Side-chain preferences of a minibinder against a PIN domain-containing protein

The starting design is an 82-residue helical minibinder, modelled with its first two helices and their connecting loop against the target, a PIN domain-containing protein from the DPANN group.

Target sequence: MSEGRYFYDTNAICEILKGNPAYKERSKAGGSTTLFNLAELNYSLKRQGKERADEQTTDYASCLVDVTVADVLEAMSLRVMRRAFSVPDAIGYVVAKRLGLKFLTGDKEFQGMDNVEFVK

Starting binder sequence: SLSAKARILLRASTRLRKNLREGIFKPIPYRNALRQSRAALAAVPPGSPDGRAYRRALRRLRRLRPRVRRVWRRSGGDDDDD

Computed backbone of the complex, before any changes:
Amino acid sequence: MSEGRYFYDTNAICEILKGNPAYKERSKAGGSTTLFNLAELNYSLKRQGKERADEQTTDYASCLVDVTVADVLEAMSLRVMRRAFSVPDAIGYVVAKRLGLKFLTGDKEFQGMDNVEFVK
Amino acid sequence: SLSAKARILLRASTRLRKNLREGIFKPIPYRNALRQSRAALAAVPPGSPDGRAYRRALRRLRRLRPRVRRVWRRSGGDDDDD
């Protein structure tokens, strides 16, 4: 049984770091993310020239959940149908559903989908 | 030696404290580290190396609450003066 309420995609993590008030209460619930989302976060921080990008990314190590081969297979089948989904988002969506977490995203491509909480 | 989980939670507690001293609060890692440390402590002998590590992490995280509150108010200043 998951103790967190959300799966946080990379955009959600970034908006929370920026202090976006729309995410403030949702960040209190806690939850999970994957290594693929941390890869995107680390890349984004490095593009911004953040000197401690590796430390900042590693701060989320306690939030990681495992991704199975079955998750990947299901996510890529979904992505064939929804070409706009990034690989991390497709995987995150599938993982969130498997773990009973709500997929928290600001990506319009997910708006209206089952088990998604869309935040502008 | 400590398990991987115990090492991760101790690191999280130390990093969250350092971040807070720098005025940076990361609520997702904080909430997860608190929840996981509490659950992990309940699942092992409290006197074991892992149990002692979980207790240390949990105690440290709880002692951060006043600073979490101060930094949180500063970063989320919307509606705080209503």

In the binder's first helix, Ile8 rests on target Ala61 and Ser62, while Arg11, Arg15 and Asn19 converge on target Asp59, as does Lys26 from the loop. In the second helix, Ile28 lies against target Tyr8 and Ile16, and Arg31, Asn32, Arg35 and Gln36 hydrogen-bond to the target's backbone. Trp72, in the third helix, leans on target Lys24 and Lys28. All structures and binding outcomes here are computed, not measured in the laboratory. Each design makes substitutions in the current lead, the best binder up to that point.

The variant p.Ile28Leu/p.Asn32Ser/p.Arg35Phe has higher predicted affinity than the starting design. Leu28 keeps target Tyr8 and trades Ile16 for Ser27, Gly30, Tyr60 and Cys63. The smaller Ser32 retains the hydrogen bond to the backbone of target Gly31. Phe35 gives up arginine's bond to the backbone of target Ala29 and lies against Glu3 and Gly4. Better nonpolar packing may explain the gain, though this design cannot apportion the credit. All three substitutions are carried forward in the new lead.

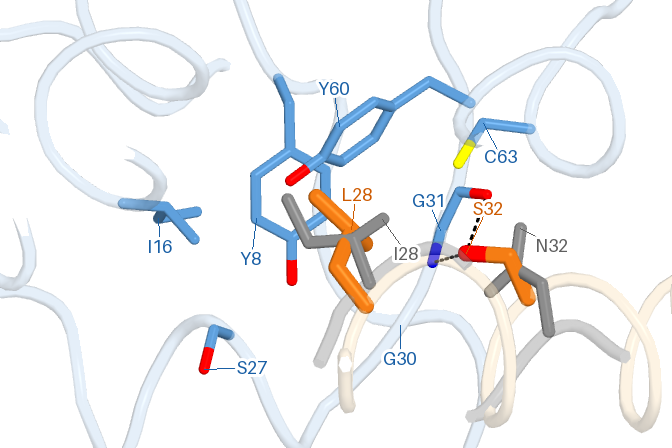
The p.Ile28Leu/p.Asn32Ser substitutions near target Tyr8, Gly31, Tyr60 and Cys63, with old side chains gray, new ones orange and target residues blue. Throughout, dashed lines are the polar contacts of just the one model drawn; only those that persist from model to model count as bonds in the text.

Introducing p.Gln36Ser is predicted to leave binding about as it is. In the current lead, Gln36 hydrogen-bonds to the backbone of target Ser62, Cys63 and Leu64, whereas the shorter serine only grazes Ser62. These bonds seem to contribute little overall, perhaps because water can replace them. The lead keeps glutamine.

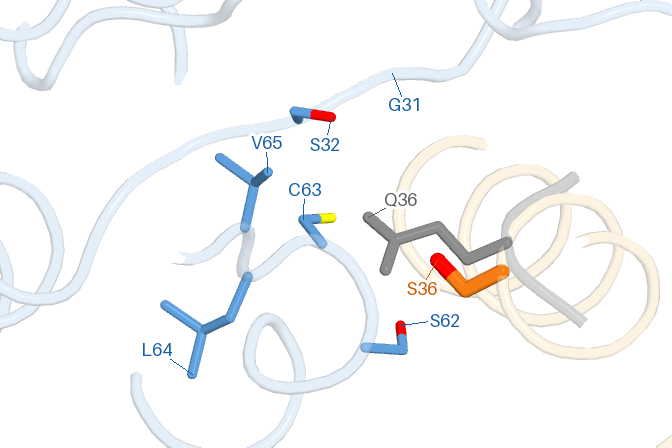
The p.Gln36Ser substitution beside target Ser62, Cys63 and Leu64.

The target is predicted to associate more readily with the p.Pro27Ala variant than with the current lead. Pro27, at the start of the second helix, rests on target Lys28, while alanine hardly reaches target Ser27. Binder Arg31 gains a hydrogen bond to the backbone of target Lys28, and binder Leu28 loses its main-chain bond to Ser27. The contacts offer no clear explanation, although removing proline's ring may let the helix settle differently. This design becomes the current lead.

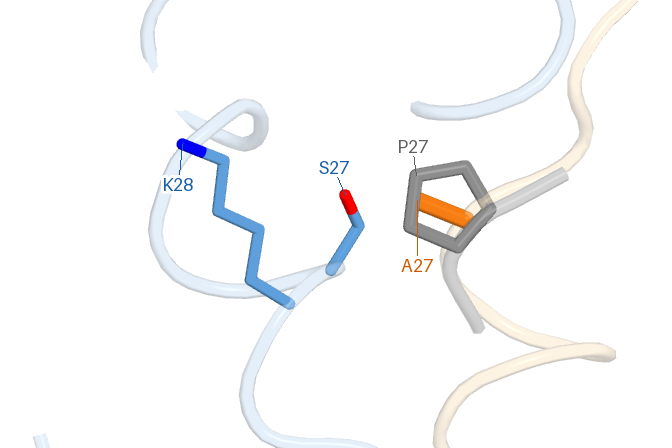
The p.Pro27Ala substitution beside target Ser27 and Lys28.

If p.Ala12Tyr/p.Ala27Gly/p.Arg38Glu is applied, binding is expected to fall sharply. Ala12, in the first helix, only skims target Ser62, whereas tyrosine presses on Ser62 and Asp59, and binder Lys26 stops packing against Asp59. Gly27 makes a backbone hydrogen bond to target Tyr60, but glycine generally destabilizes helices. Glu38 loses arginine's salt bridge to target Glu3. Crowding, flexibility and charge reversal could each contribute, and none of the substitutions is kept.

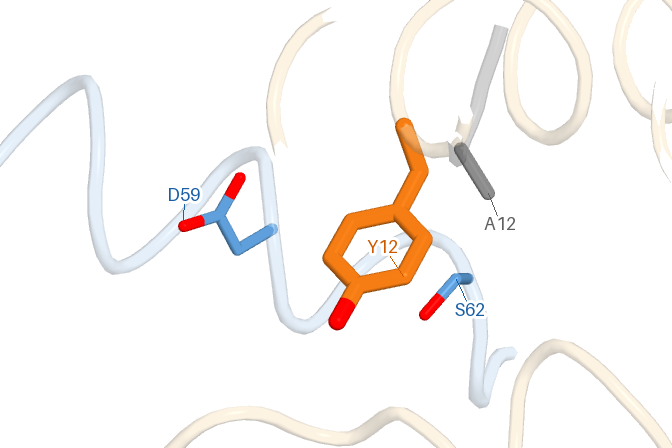
The p.Ala12Tyr substitution against target Asp59 and Ser62.

The variant p.Ile8Met/p.Ala27Phe/p.Arg31Asn has lower predicted affinity than the current lead. Met8 adds target Ser62 to the existing contact with Ala61, while Phe27, for all its bulk, only brushes target Lys24 and Ser27. Asn31 still lies against target Lys28, but its hydrogen bond moves from that residue's backbone to that of Ser27. Binder Lys18 also loses its salt bridge to target Glu55. No single cause can be isolated, and the lead stands.

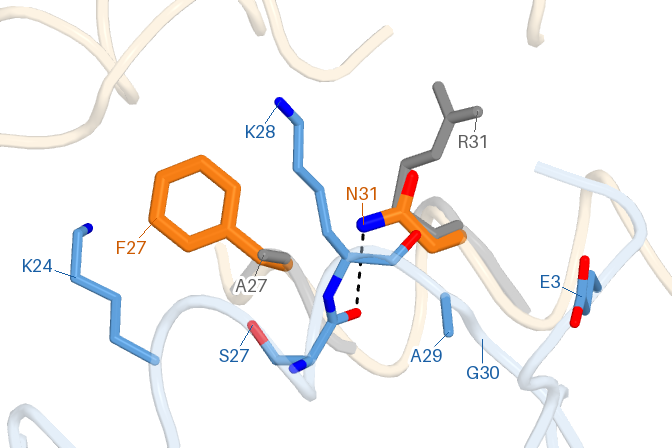
The p.Ala27Phe/p.Arg31Asn substitutions near target Lys24, Ser27 and Lys28.

Introducing p.Ile8Arg/p.Leu28Asn/p.Pro29Tyr is predicted to weaken binding greatly. The variant cannot be placed reliably on the target, so its contacts are unknown. In the lead, Ile8 covers target Ala61, Leu28 fills the patch around target Tyr8 and Tyr60, and Pro29 sits on target Asp59 and Tyr60. Putting charged, polar or bulky groups at all these nonpolar contacts plausibly removes too much of the fit. The design is set aside.

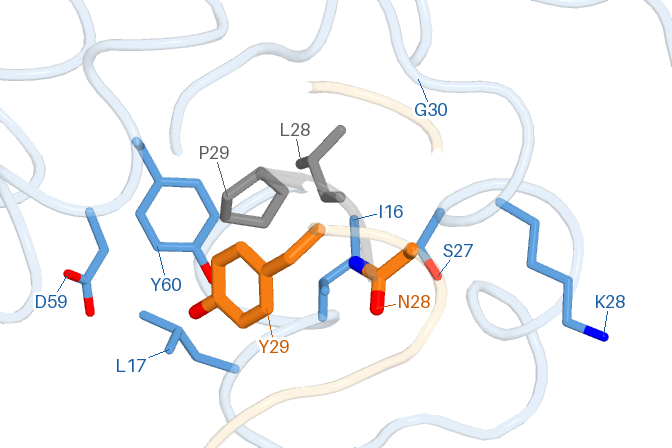
The p.Leu28Asn/p.Pro29Tyr substitutions, laid onto the earlier design's pose, near target Gly30, Asp59 and Tyr60.

The target is expected to associate far less readily with the p.Ser32Leu variant. Ser32 hydrogen-bonds to the backbone of target Gly31 and touches Cys63. Leucine loses that bond and reaches target Tyr8, Gly30 and Tyr60, the patch occupied by binder Leu28. Leu28 in turn loses Gly30, and binder Lys26 loses its salt bridge to target Asp59. The added bulk appears to crowd a site that is already filled, and serine stays.

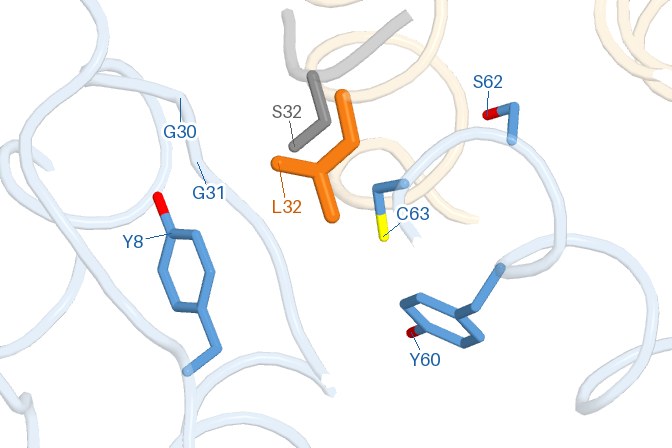
The p.Ser32Leu substitution among target Tyr8, Gly30, Gly31, Tyr60 and Cys63.

With p.Ile8Glu/p.Gln36Thr/p.Asp82Glu applied, predicted binding drops steeply. Glu8 still meets target Ala61, but brings a charge to a nonpolar contact. Thr36 loses glutamine's hold on target Gly31 and Cys63, and the terminal residue 82 makes no lasting contact in either form. Because serine is tolerated at position 36, suspicion falls on Glu8, although threonine's branching may also disturb the helix. The lead is unchanged.

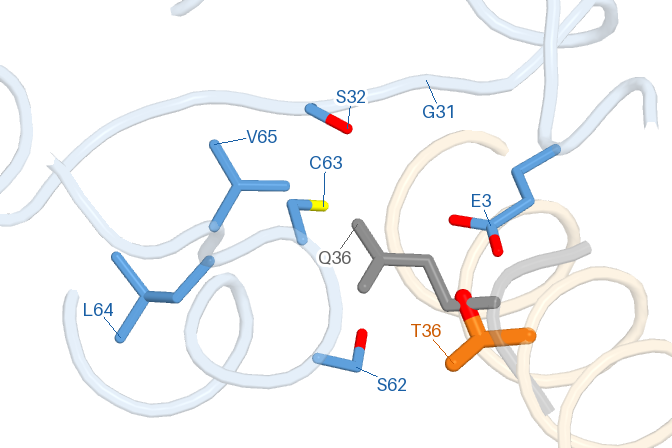
The p.Gln36Thr substitution near target Gly31, Ser62 and Cys63.

The variant p.Leu16Ser has lower computed affinity than the current lead. Neither residue at this first-helix position makes steady contact with the target, yet binder Phe35 shifts from target Glu3 and Gly4 to Arg5, and binder Leu9 leaves target Ser62. The effect is presumably indirect, with leucine helping to support the binder's fold. Leucine is retained.

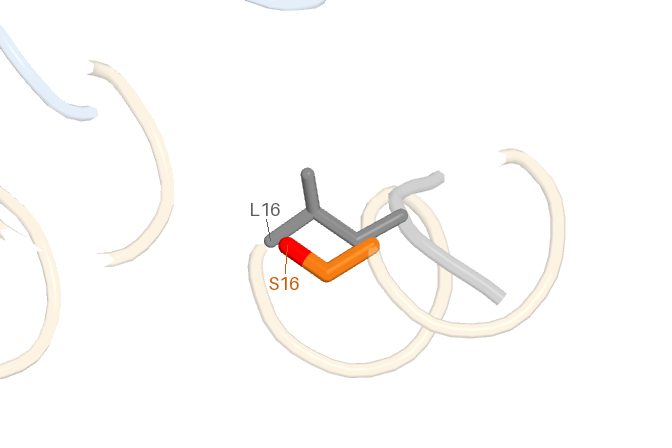
The p.Leu16Ser substitution, with no target residue near enough to be drawn.

Introducing p.Lys26Gln is predicted to weaken binding. From the loop, Lys26 lies along target Asp59 and forms a salt bridge with it. Glutamine instead rests on target Tyr60 and hydrogen-bonds to it. A neutral hydrogen bond seems a poor exchange for the charge pair, and the lead keeps lysine.

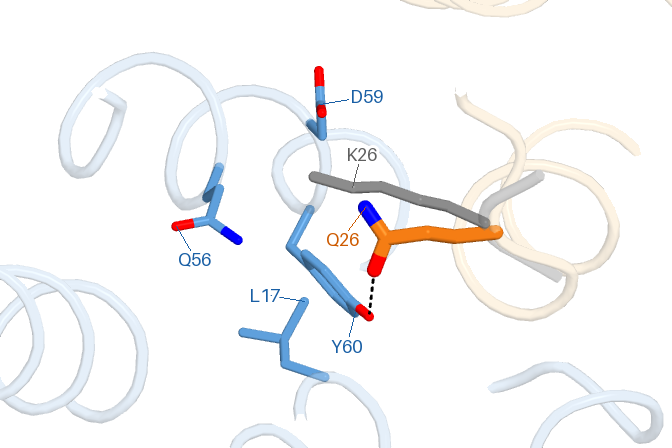
The p.Lys26Gln substitution near target Asp59 and Tyr60.

The target is modelled as associating less readily with the p.Arg38His variant. Arg38 reaches from the second helix to pair with target Glu3, whereas the shorter, largely neutral histidine finds no stable partner. Glutamate here also loses that salt bridge, which suggests that the position needs both reach and positive charge. Arginine remains.

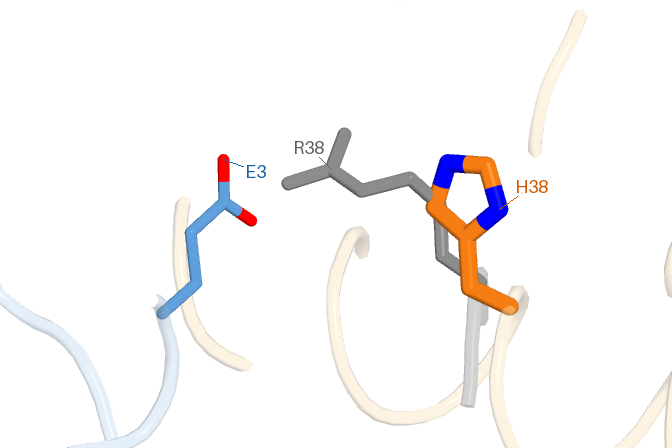
The p.Arg38His substitution near target Glu3.

If p.Phe35Arg is applied, binding is expected to go down. This reversion restores the hydrogen bond to the backbone of target Ala29 but sacrifices the ring's packing on target Glu3 and Gly4. It isolates one of the substitutions from the first design, and suggests that a flat nonpolar face suits this spot better than a flexible charged chain. Phenylalanine is kept.

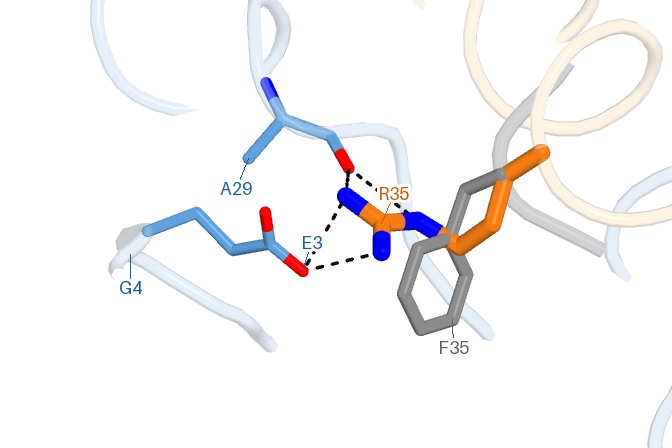
The p.Phe35Arg substitution near target Glu3, Gly4 and Ala29.

The variant p.Glu22Asn/p.Leu28Ile/p.Leu34Glu has much lower predicted affinity than the current lead. Asn22, in the first helix, loses glutamate's salt bridge to target Arg52. Ile28 keeps target Tyr8 and Tyr60 but exchanges Gly30 and Cys63 for Ile16 and Ser27. Position 34 has no steady target contact either way, though a charge there could unsettle the binder's own packing. The loss cannot be assigned to isoleucine alone, and the design is dropped.

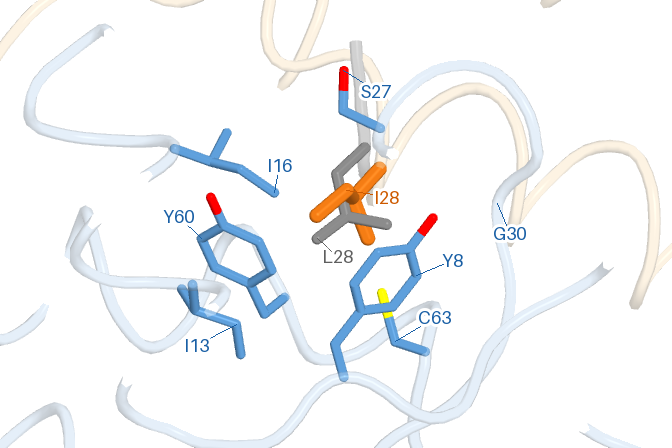
The p.Leu28Ile substitution among target Tyr8, Ile16, Ser27, Gly30, Tyr60 and Cys63.

Introducing p.Ala12Val is predicted to weaken binding. Where alanine skims target Ser62, valine presses on both Ser62 and Asp59. Binder Lys26 loses its salt bridge and packing with Asp59, and binder Lys18 its bridge to target Glu55. As with tyrosine, extra bulk here appears to displace more useful contacts, so alanine stays.

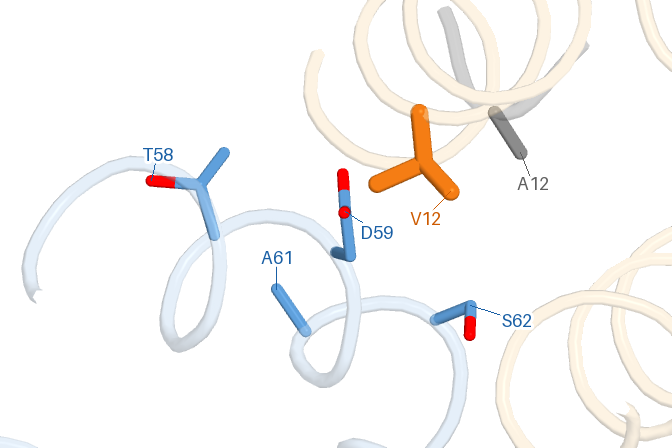
The p.Ala12Val substitution against target Asp59 and Ser62.

The target is predicted to associate far less readily with the p.Leu9Gln/p.Leu28Tyr/p.Trp72Glu variant, and the binder shifts position. Gln9 keeps leucine's contact with target Ser62 and adds a hydrogen bond to its backbone. Tyr28 leaves the patch around target Tyr8 for Asp59, with which binder Lys26 no longer pairs. Glu72 scarcely reaches target Lys28, where tryptophan covers both Lys24 and Lys28. Tyrosine may be too large for leucine's site, but the accompanying substitutions leave this uncertain. The lead stands.

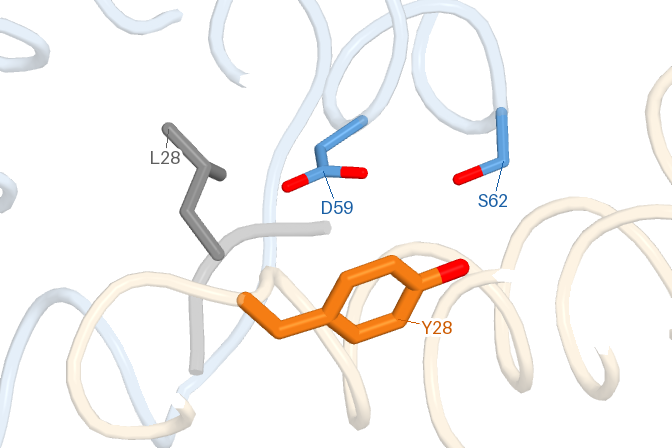
The p.Leu28Tyr substitution near target Asp59 and Ser62, with the old binder laid onto the new pose.

With p.Ser32Glu applied, binding is expected to fall sharply. Glutamate preserves serine's contacts with target Gly31 and Cys63 and even adds a salt bridge to target Arg5. However, binder Phe35 loses target Glu3, and binder Lys18 its bridge to target Glu55. Together with the leucine result, this suggests that the site has little room for a larger side chain, whatever its polarity. Serine is retained.

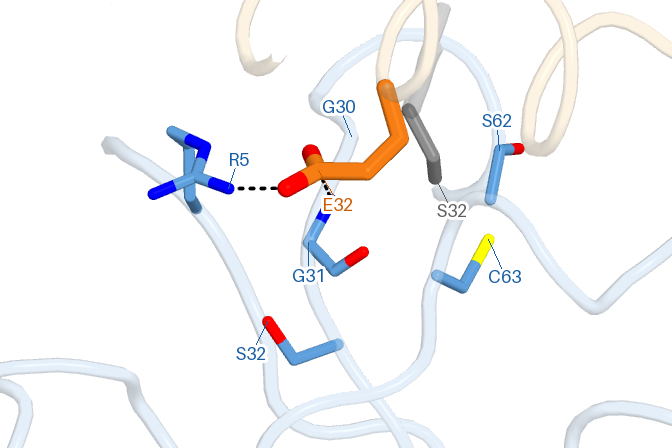
The p.Ser32Glu substitution near target Arg5, Gly31 and Cys63.

The best design overall is p.Pro27Ala/p.Ile28Leu/p.Asn32Ser/p.Arg35Phe, which has a confidently modelled interface and is predicted to bind better than the starting design.

Final binder sequence: SLSAKARILLRASTRLRKNLREGIFKALPYRSALFQSRAALAAVPPGSPDGRAYRRALRRLRRLRPRVRRVWRRSGGDDDDD

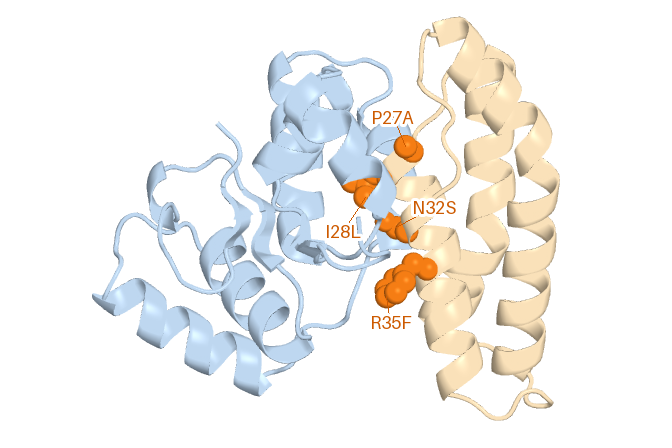
The whole final complex, with the target pale blue, the binder pale orange and the side chains that differ from the start as orange spheres.

For this target, the predictions favor a close-fitting nonpolar center flanked by complementary charges. Binder Leu28 and Pro29 cover the surface around target Tyr8, Tyr60 and Cys63, with Ile8 on target Ala61 and Trp72 on target Lys24 and Lys28, although these positions are varied only in combination. Single substitutions give firmer support for an aromatic ring at binder position 35, a small serine at 32, alanine at 12, and alanine over proline at 27. They also favor Lys26 and Arg38, whose long positive side chains meet target Asp59 and Glu3. Binder Arg15, Lys18 and Glu22 add salt bridges to target Asp59, Glu55 and Arg52, while position 36 tolerates serine. The predictions argue against added bulk at positions 12 and 32, loss of positive charge at 26 or 38, and replacement of Leu16 by a small polar residue, even though it lies away from the target.